Side-chain swaps in a minibinder against ribosomal protein bL12

The target was the large ribosomal subunit protein bL12 of Streptococcus pneumoniae serotype 4.

Target sequence: ALNIENIIAEIKEASILELNDLVKAIEEEFGVTAAAPVAVAAADAADAGAAKDSFDVELTSAGDKKVGVIKVVREITGLGLKEAKELVDGAPALVKEGVATAEAEEIKAKLEEAGASVTLK

Starting minibinder sequence: GPPRKMRLVSLRIVGDLVIYTVEIDDGRDTIEIVVPNSVKMDSDYIDEVDEAAMDRIREHLDEKGEPLTLSDVREIETLTLDALEAIQEKQQ

Computed backbone of the complex, before any changes:
């Protein structure tokens, strides 16, 4: 049985980090996922706080297959054709900012497959 | 209603023209788009082909009394890029 008065007392004394830990434990135990910007931010800060885990993806050059690169840029950025074309024409240019390492490497691989040169910063 | 789907079915170069065929909604409609051929795949040519495709499909939908939606614009942009890639490949 739940002792509601003890639970409330502990919640009142808990730090924000402790409450986030409680929310995560509840989510894991019951198989639910909450949209938790605070918990995600805390976890992202811990995970991203290791040496450079966040990258900007720079299109350095479009190469010989500009149309194919425009296709990939449009897919990645959601830009319209004219905007994606202008981004590619203006290389070197940033395609995406502040993305996690795994996402940055995936974007780089897609752009390189299309024939582009890419730098992660 | 559900978003229209469009796909490039075929493309051929005939003299100074490129003619490509677009299928709408699994073949419920089929149209041809005609653009000038160009040896330069530059920014102006890309815009010209996109505009020609947009104008032709808008005209087609107007004849059917149907609006051009944002989803349609995205589909047309994809078709344009696919057509441009096919043109570039045939010029090799």
């Amino acid at each position: 049985a739940l002792n509601i008065e003890n639970i409330i007392a502990e919640i009142k004394e808990a730090s924000i980090l402790e409450l986030n830990d409680l929310v995560k434990a509840i989510e894991e135990e019951f198989g639910v996922t909450a949209a938790a910007p605070v918990a995600v931010a805390a976890a992202d800060a811990a995970d991203a706080g290791a040496a450079k885990d966040s990258f900007d993806v720079e299109l350095t050059s479009a190469g010989d297959k500009k149309v194919g690169v425009i296709k990939v840029v449009r897919e990645i950025t959601g830009l319209g054709l004219k905007e994606a074309k202008e981004l590619v024409d203006g290389a070197p240019a940033l395609v995406k900012e502040g993305v996690a390492t795994a996402e940055a490497e995936e974007i780089k691989a897609k752009l390189e497959e299309a024939g582009a040169s890419v730098t992660l910063k | 209603g559900p978003p229209r789907k469009m796909r490039l079915v075929s493309l051929r170069i005939v003299g100074d023209l490129v003619i490509y065929t677009v299928e709408i909604d699994d073949g419920r409609d089929t149209i041809e788009i005609v653009v000038p051929n160009s040896v330069k795949m530059d920014s102006d040519y890309i815009d010209e082909v996109d505009e020609a495709a947009m104008d032709r499909i808008r005209e087609h939908l107007d004849e059917k009394g149907e609006p051009l939606t944002l989803s349609d614009v995205r589909e047309i942009e994809t078709l344009t890029l696919d057509a441009l890639e096919a043109i570039q490949e045939k010029q090799q």

All structures and changes in binding described here came from computation, not from experiment.

1. The first step applied Ser43Trp/Thr80Phe/Leu84Asp to the starting binder, the initial reference, and was predicted to diminish binding severely. Binder Ser43 had hydrogen-bonded to target Lys85 and Asp89, while Thr80 and Leu84 had rested against target Leu81 and Val67, respectively. The variant could not be placed reliably, so its contacts were unknown. Bulk at a small polar site, or charge beside a valine, might have been responsible. The swaps were discarded.

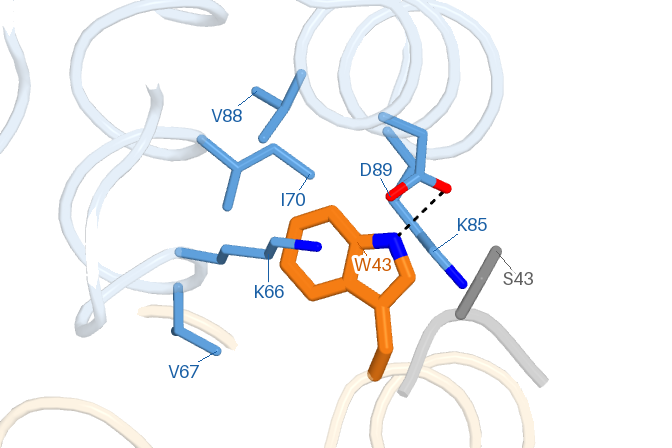
Ser43Trp, with the old side chain in gray, the new in orange, and target residues including Lys85 and Asp89 in blue. Dashes in these pictures mark polar contacts in a single prediction; the discussion ignores those that don't recur across predictions.

2. Asp42Tyr/Asp47Tyr/Glu77Asp/Thr78Glu was predicted to bind worse than the reference and was not kept. Binder Tyr47 lay against target Lys82 and Lys85 but lacked the aspartate's salt bridge to Lys85. Shortening binder Glu77 removed its salt bridge to target Arg74 and its hydrogen bond to the backbone of target Leu81. The new Glu78 paired with target Arg74, while Tyr42 found no lasting partner. The lost polar contacts plausibly outweighed the gains.

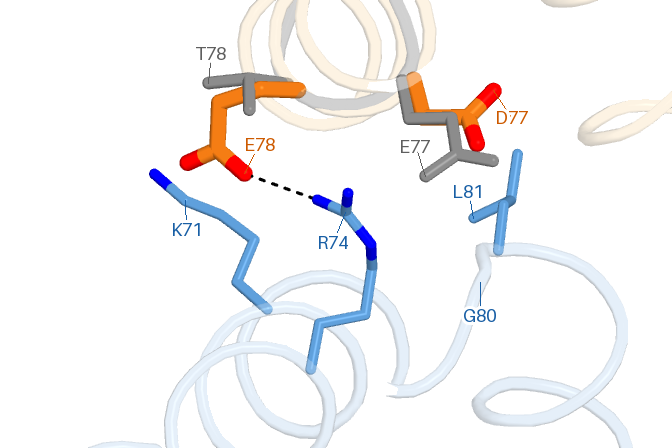
Glu77Asp/Thr78Glu beside target Lys71, Arg74, Gly80 and Leu81.

3. With Ile46Gln/Arg74Trp/Thr78Trp/Glu85Gln, predicted affinity fell, and the reference stood. The tryptophans spread over the surface around target Arg74, but binder position 74 gave up its hydrogen bonds to the backbone of target Gly78 and Leu79. Both glutamines lost their predecessors' contact with target Val67, and Gln85 offered target Lys71 a hydrogen bond in place of a salt bridge. Added aromatic surface apparently could not compensate.

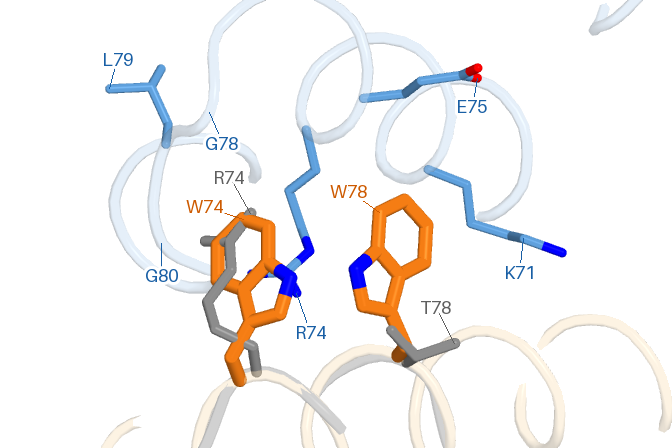
Arg74Trp/Thr78Trp with target Lys71, Arg74, Glu75 and the Gly78 to Gly80 loop.

4. Asp50Asn/Leu70Ala/Glu89Arg was predicted to boost binding and became the reference. Binder Asp50, in the first helix, had only grazed target Leu81, whereas Asn50 settled against it. Binder Ile46 also reached this leucine, as Thr80 withdrew. A neutral amide probably suited the hydrophobic neighbor better than a carboxylate. Binder positions 70 and 89 had no persistent target contact before or after, although indirect contributions could not be excluded.

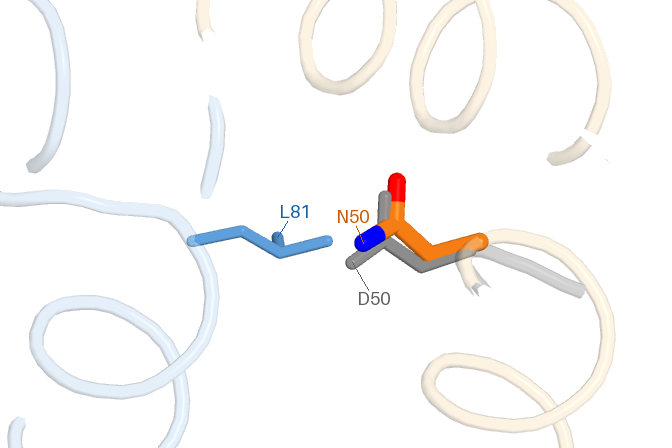
Asp50Asn next to target Leu81.

5. The calculation disfavored Ser43Asp/Ile46Asp/Arg74Trp, which was dropped. Binder Asp43 lost the serine's hydrogen bonds and brought a negative charge close to target Asp89. Binder Asp46 formed a salt bridge with target Lys85 but left target Leu81, and Trp74 again lacked the hydrogen bonds to target Gly78 and Leu79. New contacts with target Glu13 and Leu17, alongside losses at Val67, suggested that the binder had shifted.

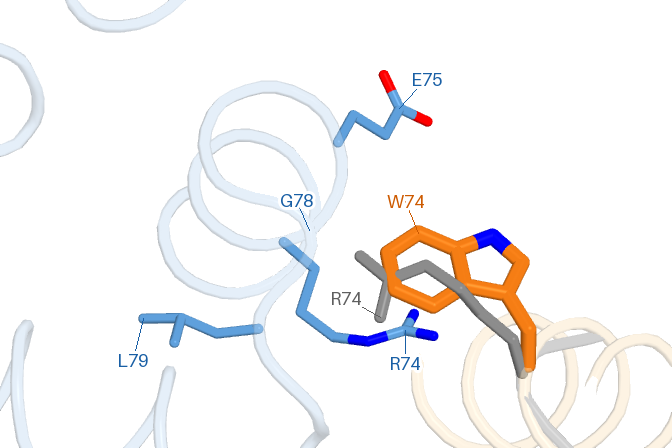
Arg74Trp near target Arg74, Glu75, Gly78 and Leu79, with the old binder superimposed on the new pose.

6. Lys40Glu/Leu68Met/Thr78Asp/Gln91Asn was predicted to be slightly advantageous, and all four swaps were carried forward. Only position 78, in the binder's second helix, engaged the target: the threonine's hydrogen bond to target Arg74 became a salt bridge. That arginine now met both Glu77 and Asp78 of the binder. Better charge complementarity was a reasonable explanation for the small gain, though the swap was not tested alone.

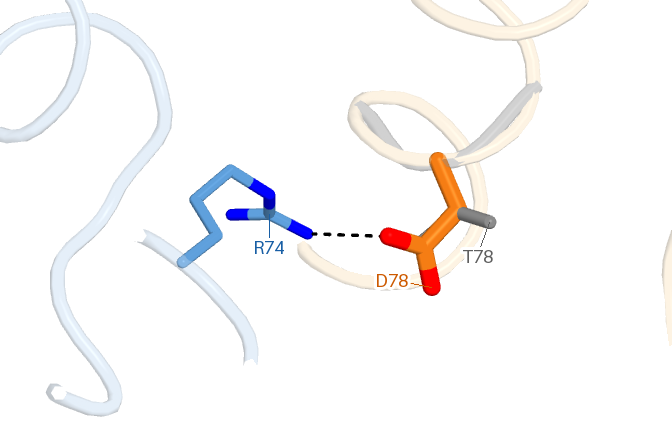
Thr78Asp facing target Arg74.

7. Gly1Ser/Ser38Arg/Asp42Thr left predicted affinity essentially unchanged, so the reference was retained. All three positions lay in binder loops, and the first two formed no stable target contact. Binder Thr42 brushed target Lys66 as lightly as the aspartate had. A backbone hydrogen bond appeared between binder Met41 and that lysine, without evident benefit.

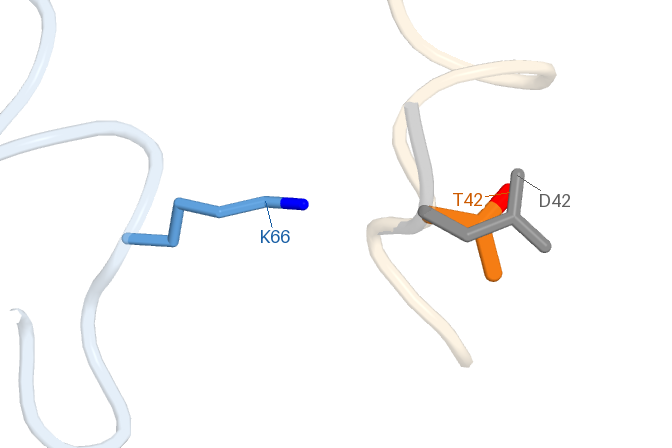
Asp42Thr near target Lys66.

8. Ser10Gly/Leu17Glu/Asp42Thr/Asp55Ala was predicted to be tolerated, with no gain, and was not adopted. The binder's strand positions 10 and 17 and helical position 55 stayed out of the interface. As in step 7, Thr42 skimmed target Lys66 and binder Met41 gained its backbone hydrogen bond. Together, these steps suggested that the charge of binder Asp42 mattered little, despite the nearby lysine.

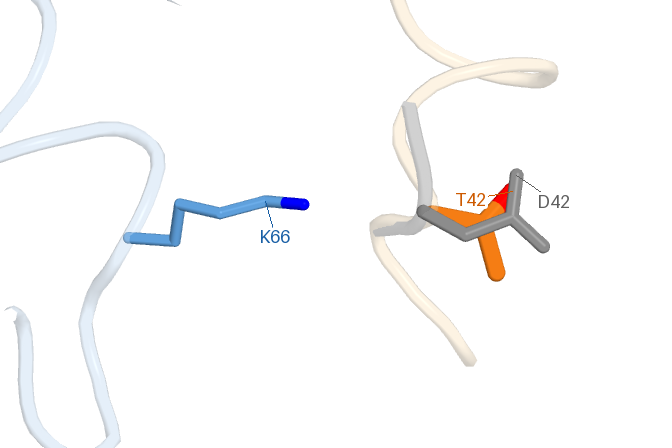
Target Lys66 alongside the Asp42Thr swap.

9. Ala52Ile/Ala53Glu/Asp55Ala was predicted to be damaging and was set aside. None of these residues in the binder's first helix held a target contact in either form, and nothing changed elsewhere at the interface. The contacts therefore did not explain the result, although an effect on the binder's own fold was conceivable.

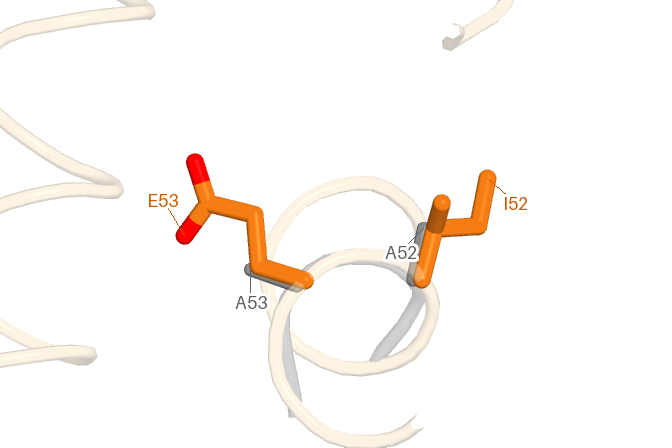
Ala52Ile/Ala53Glu, with no target residue near enough to be drawn.

10. The Val22Ala/Ser71Ala/Gln88Glu variant was predicted to bind about as well as the reference, which stayed in place. Binder positions 22 and 71 did not engage the target. Binder Gln88 had made glancing contact with target Asp64, and Glu88 extended this to Lys65 and Val67. Elsewhere, binder Met41 gained the backbone hydrogen bond to target Lys66, while Ser43 lost its bond to target Asp89. These changes were presumably minor or offsetting.

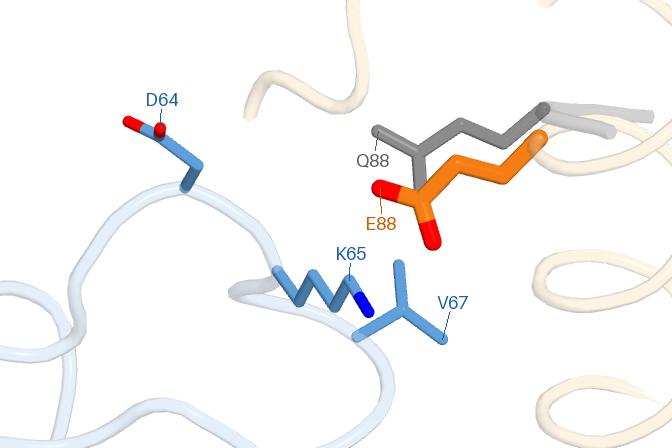
Gln88Glu near target Asp64, Lys65 and Val67.

11. Asn50Asp/Asp78Thr/Asn91Gln, which restored three starting residues, was predicted to diminish binding and was rejected. The salt bridge from binder position 78 to target Arg74 reverted to a hydrogen bond. Binder Asp50 still touched target Leu81, but Ile46 no longer did, and position 91 remained uninvolved. This agreed with the interpretations of steps 4 and 6 without separating the contributions of positions 50 and 78.

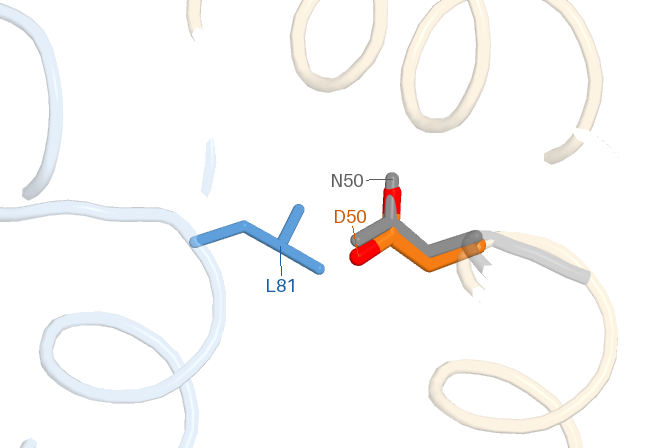
Asn50Asp beside target Leu81.

12. With Ala52Ile/Asp55Ala/Gln88Glu, predicted affinity rose slightly, giving a new reference. Binder Ile52 and Ala55 lay outside the interface, and Glu88 only skirted target Asp64, Lys65 and Val67, so the contacts offered no clear cause. Weak attraction to Lys65 was possible, but the same glutamate had accompanied no gain in step 10. Because Ala52Ile/Asp55Ala had also appeared in step 9, Ala53Glu became the likeliest source of that earlier decline.

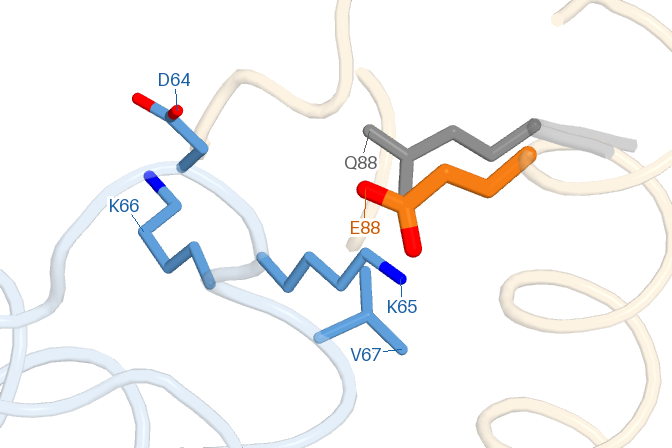
Gln88Glu with target Asp64, Lys65, Lys66 and Val67.

13. Arg74Tyr/Glu77His/Glu88Val was disfavored by the calculation and went no further. Binder Tyr74 removed the close approach of two arginines, one from each chain, but forfeited the hydrogen bonds to the backbone of target Gly78 and Leu79. Binder His77 preserved the bond to the backbone of target Leu81 but not the salt bridge to target Arg74, and Val88 lost touch with the target. A new salt bridge between binder Glu51 and target Lys82 seemed insufficient to cover these losses.

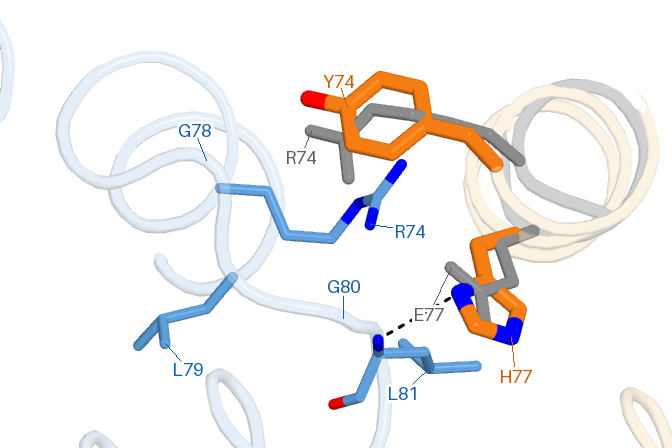
Arg74Tyr/Glu77His against target Arg74 and Gly78 through Leu81.

14. Ala53Asp/Asp62Glu/Glu88Arg was predicted to bind worse, leaving the reference unchanged. Binder Arg88 engaged the target more closely than the glutamate had, hydrogen-bonding to the backbone of target Asp64, but placed its positive charge against target Lys65. Binder Glu85 also lost contact with target Val67. Repulsion was one possible cause. Another was the acid at binder position 53, echoing step 9, although neither it nor position 62 contacted the target persistently.

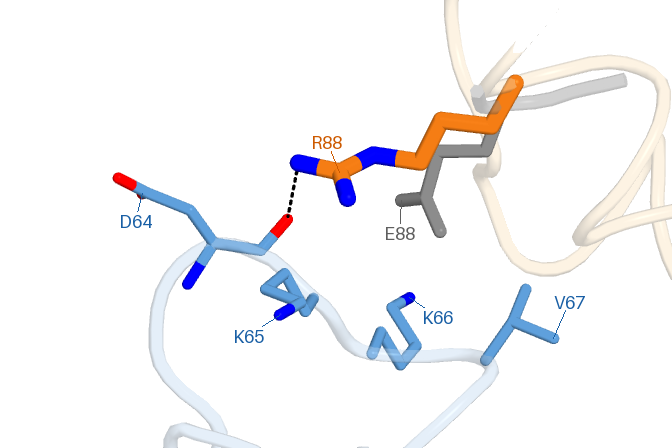
Glu88Arg beside target Asp64, Lys65, Lys66 and Val67.

15. Lys5Ser/Val18Ala/Asp26Gly made no appreciable difference to predicted binding and was not retained. These loop and strand residues of the binder had no lasting target partners before or after the swaps. The only addition was the backbone hydrogen bond between binder Met41 and target Lys66, which again appeared to count for little.

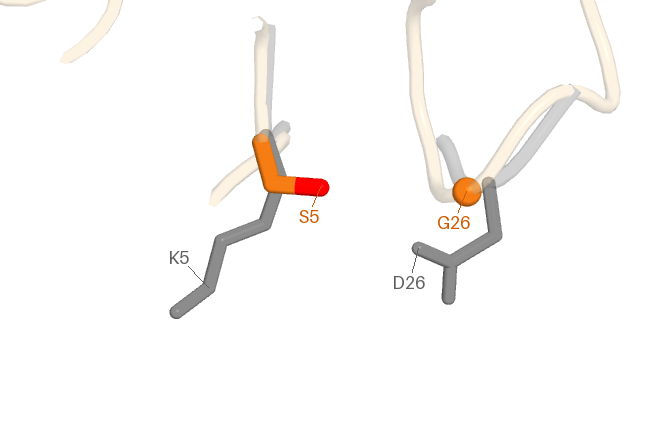
Lys5Ser/Asp26Gly, with no target residue close enough to show.

16. Met68Leu/Asp78Thr/Arg89Glu was predicted to be tolerated but no better, and the reference held. Binder positions 68 and 89 remained clear of the target, while Thr78 exchanged the salt bridge to target Arg74 for a hydrogen bond. Binder Leu81 gained contact with that arginine, and binder Arg74 lost its bond to target Gly78. The salt bridge thus seemed dispensable here, pointing tentatively to Asn50Asp as the costlier reversion in step 11.

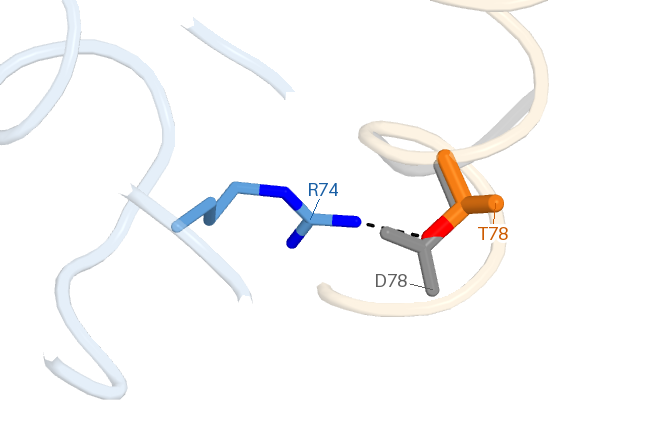
Asp78Thr opposite target Arg74.

17. With Ser43Lys/Arg74Glu/Glu88Asp, predicted affinity fell sharply, and the swaps were discarded. Binder Lys43 leaned on target Lys85 without the serine's hydrogen bonds to Lys85 and Asp89. Binder Glu74 might have been expected to form a salt bridge with target Arg74, yet made only a backbone hydrogen bond with it and lost the bonds to target Gly78 and Leu79. Binder Asp88 held no contact. Disrupting polar anchors on both helices at once could have accounted for the size of the drop.

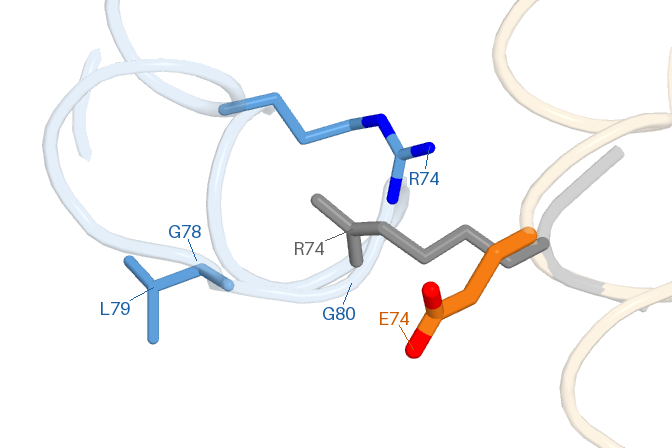
Arg74Glu with target Arg74, Gly78, Leu79 and Gly80.

18. Val39Ser/Asp42Ser/Arg74Phe was predicted to be damaging and was not kept. In the binder loop, position 39 stayed out of contact and position 42 remained marginal to target Lys66. Binder Phe74 rested on target Arg74 and made a backbone hydrogen bond with it, but its ring could not donate hydrogen bonds to target Gly78 and Leu79. Binder Ser43 also lost its bond to target Asp89. The binder arginine's grip on the target loop again seemed worth the nearby like charge.

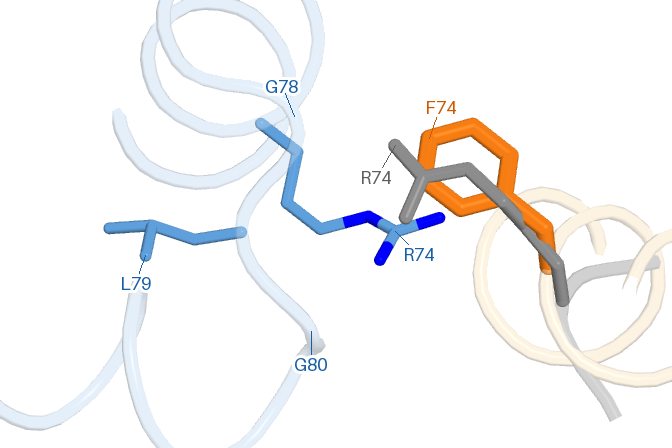
Arg74Phe near target Arg74 and the Gly78 to Gly80 loop.

The best design overall was the reference established in step 12, which combined the swaps of steps 4, 6 and 12 and was predicted to bind far better than the start. Its interface was modelled with confidence.

Final sequence: GPPRKMRLVSLRIVGDLVIYTVEIDDGRDTIEIVVPNSVEMDSDYIDEVNEIAMARIREHLDEKGEPMTASDVREIEDLTLDALEAIERKNQ

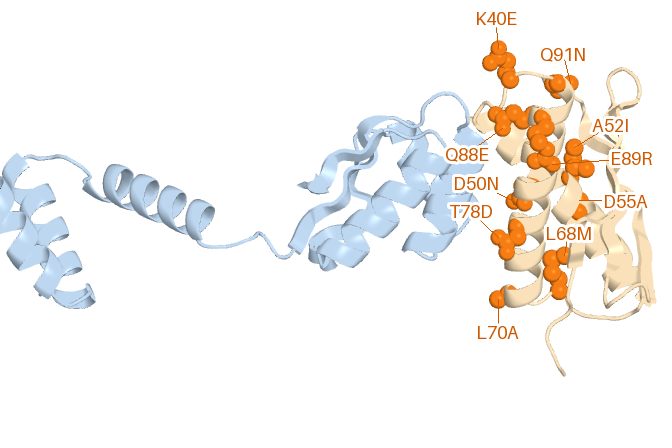
The final complex, with the target in pale blue, the binder in pale orange, and side chains differing from the start as orange spheres.

Taken together, the predictions favored a binder whose two helices covered the target's hydrophobic residues and met its basic ones with acids. Binder Leu81 lay against target Ile70, Lys71 and Leu81, binder Met41 and Leu84 covered target Val67, and binder Ile46 and a neutral Asn50 adjoined target Leu81. Around them, binder Asp47 paired with target Lys85, Asp82 and Glu85 with target Lys71, and Glu77 and Asp78 with target Arg74. Position 77 appeared to need both the reach and the charge of glutamate, whereas position 78 also accepted threonine. Hydrogen bonds completed the favored interface, from a small Ser43 to target Lys85 and Asp89 and from binder Arg74 to the backbone of target Gly78 and Leu79.

The calculations disfavored binders with bulky or charged residues at position 43, polar replacements at 46 or 84, aromatic or acidic residues at 74, or a missing salt bridge at 47, 77 or 85. Variants with an acid at 53 or arginine at 88 were also predicted to bind worse. Because swaps always came in groups, each of these preferences remained an inference, best supported at binder positions 43 and 74, where different replacements repeatedly accompanied a predicted loss.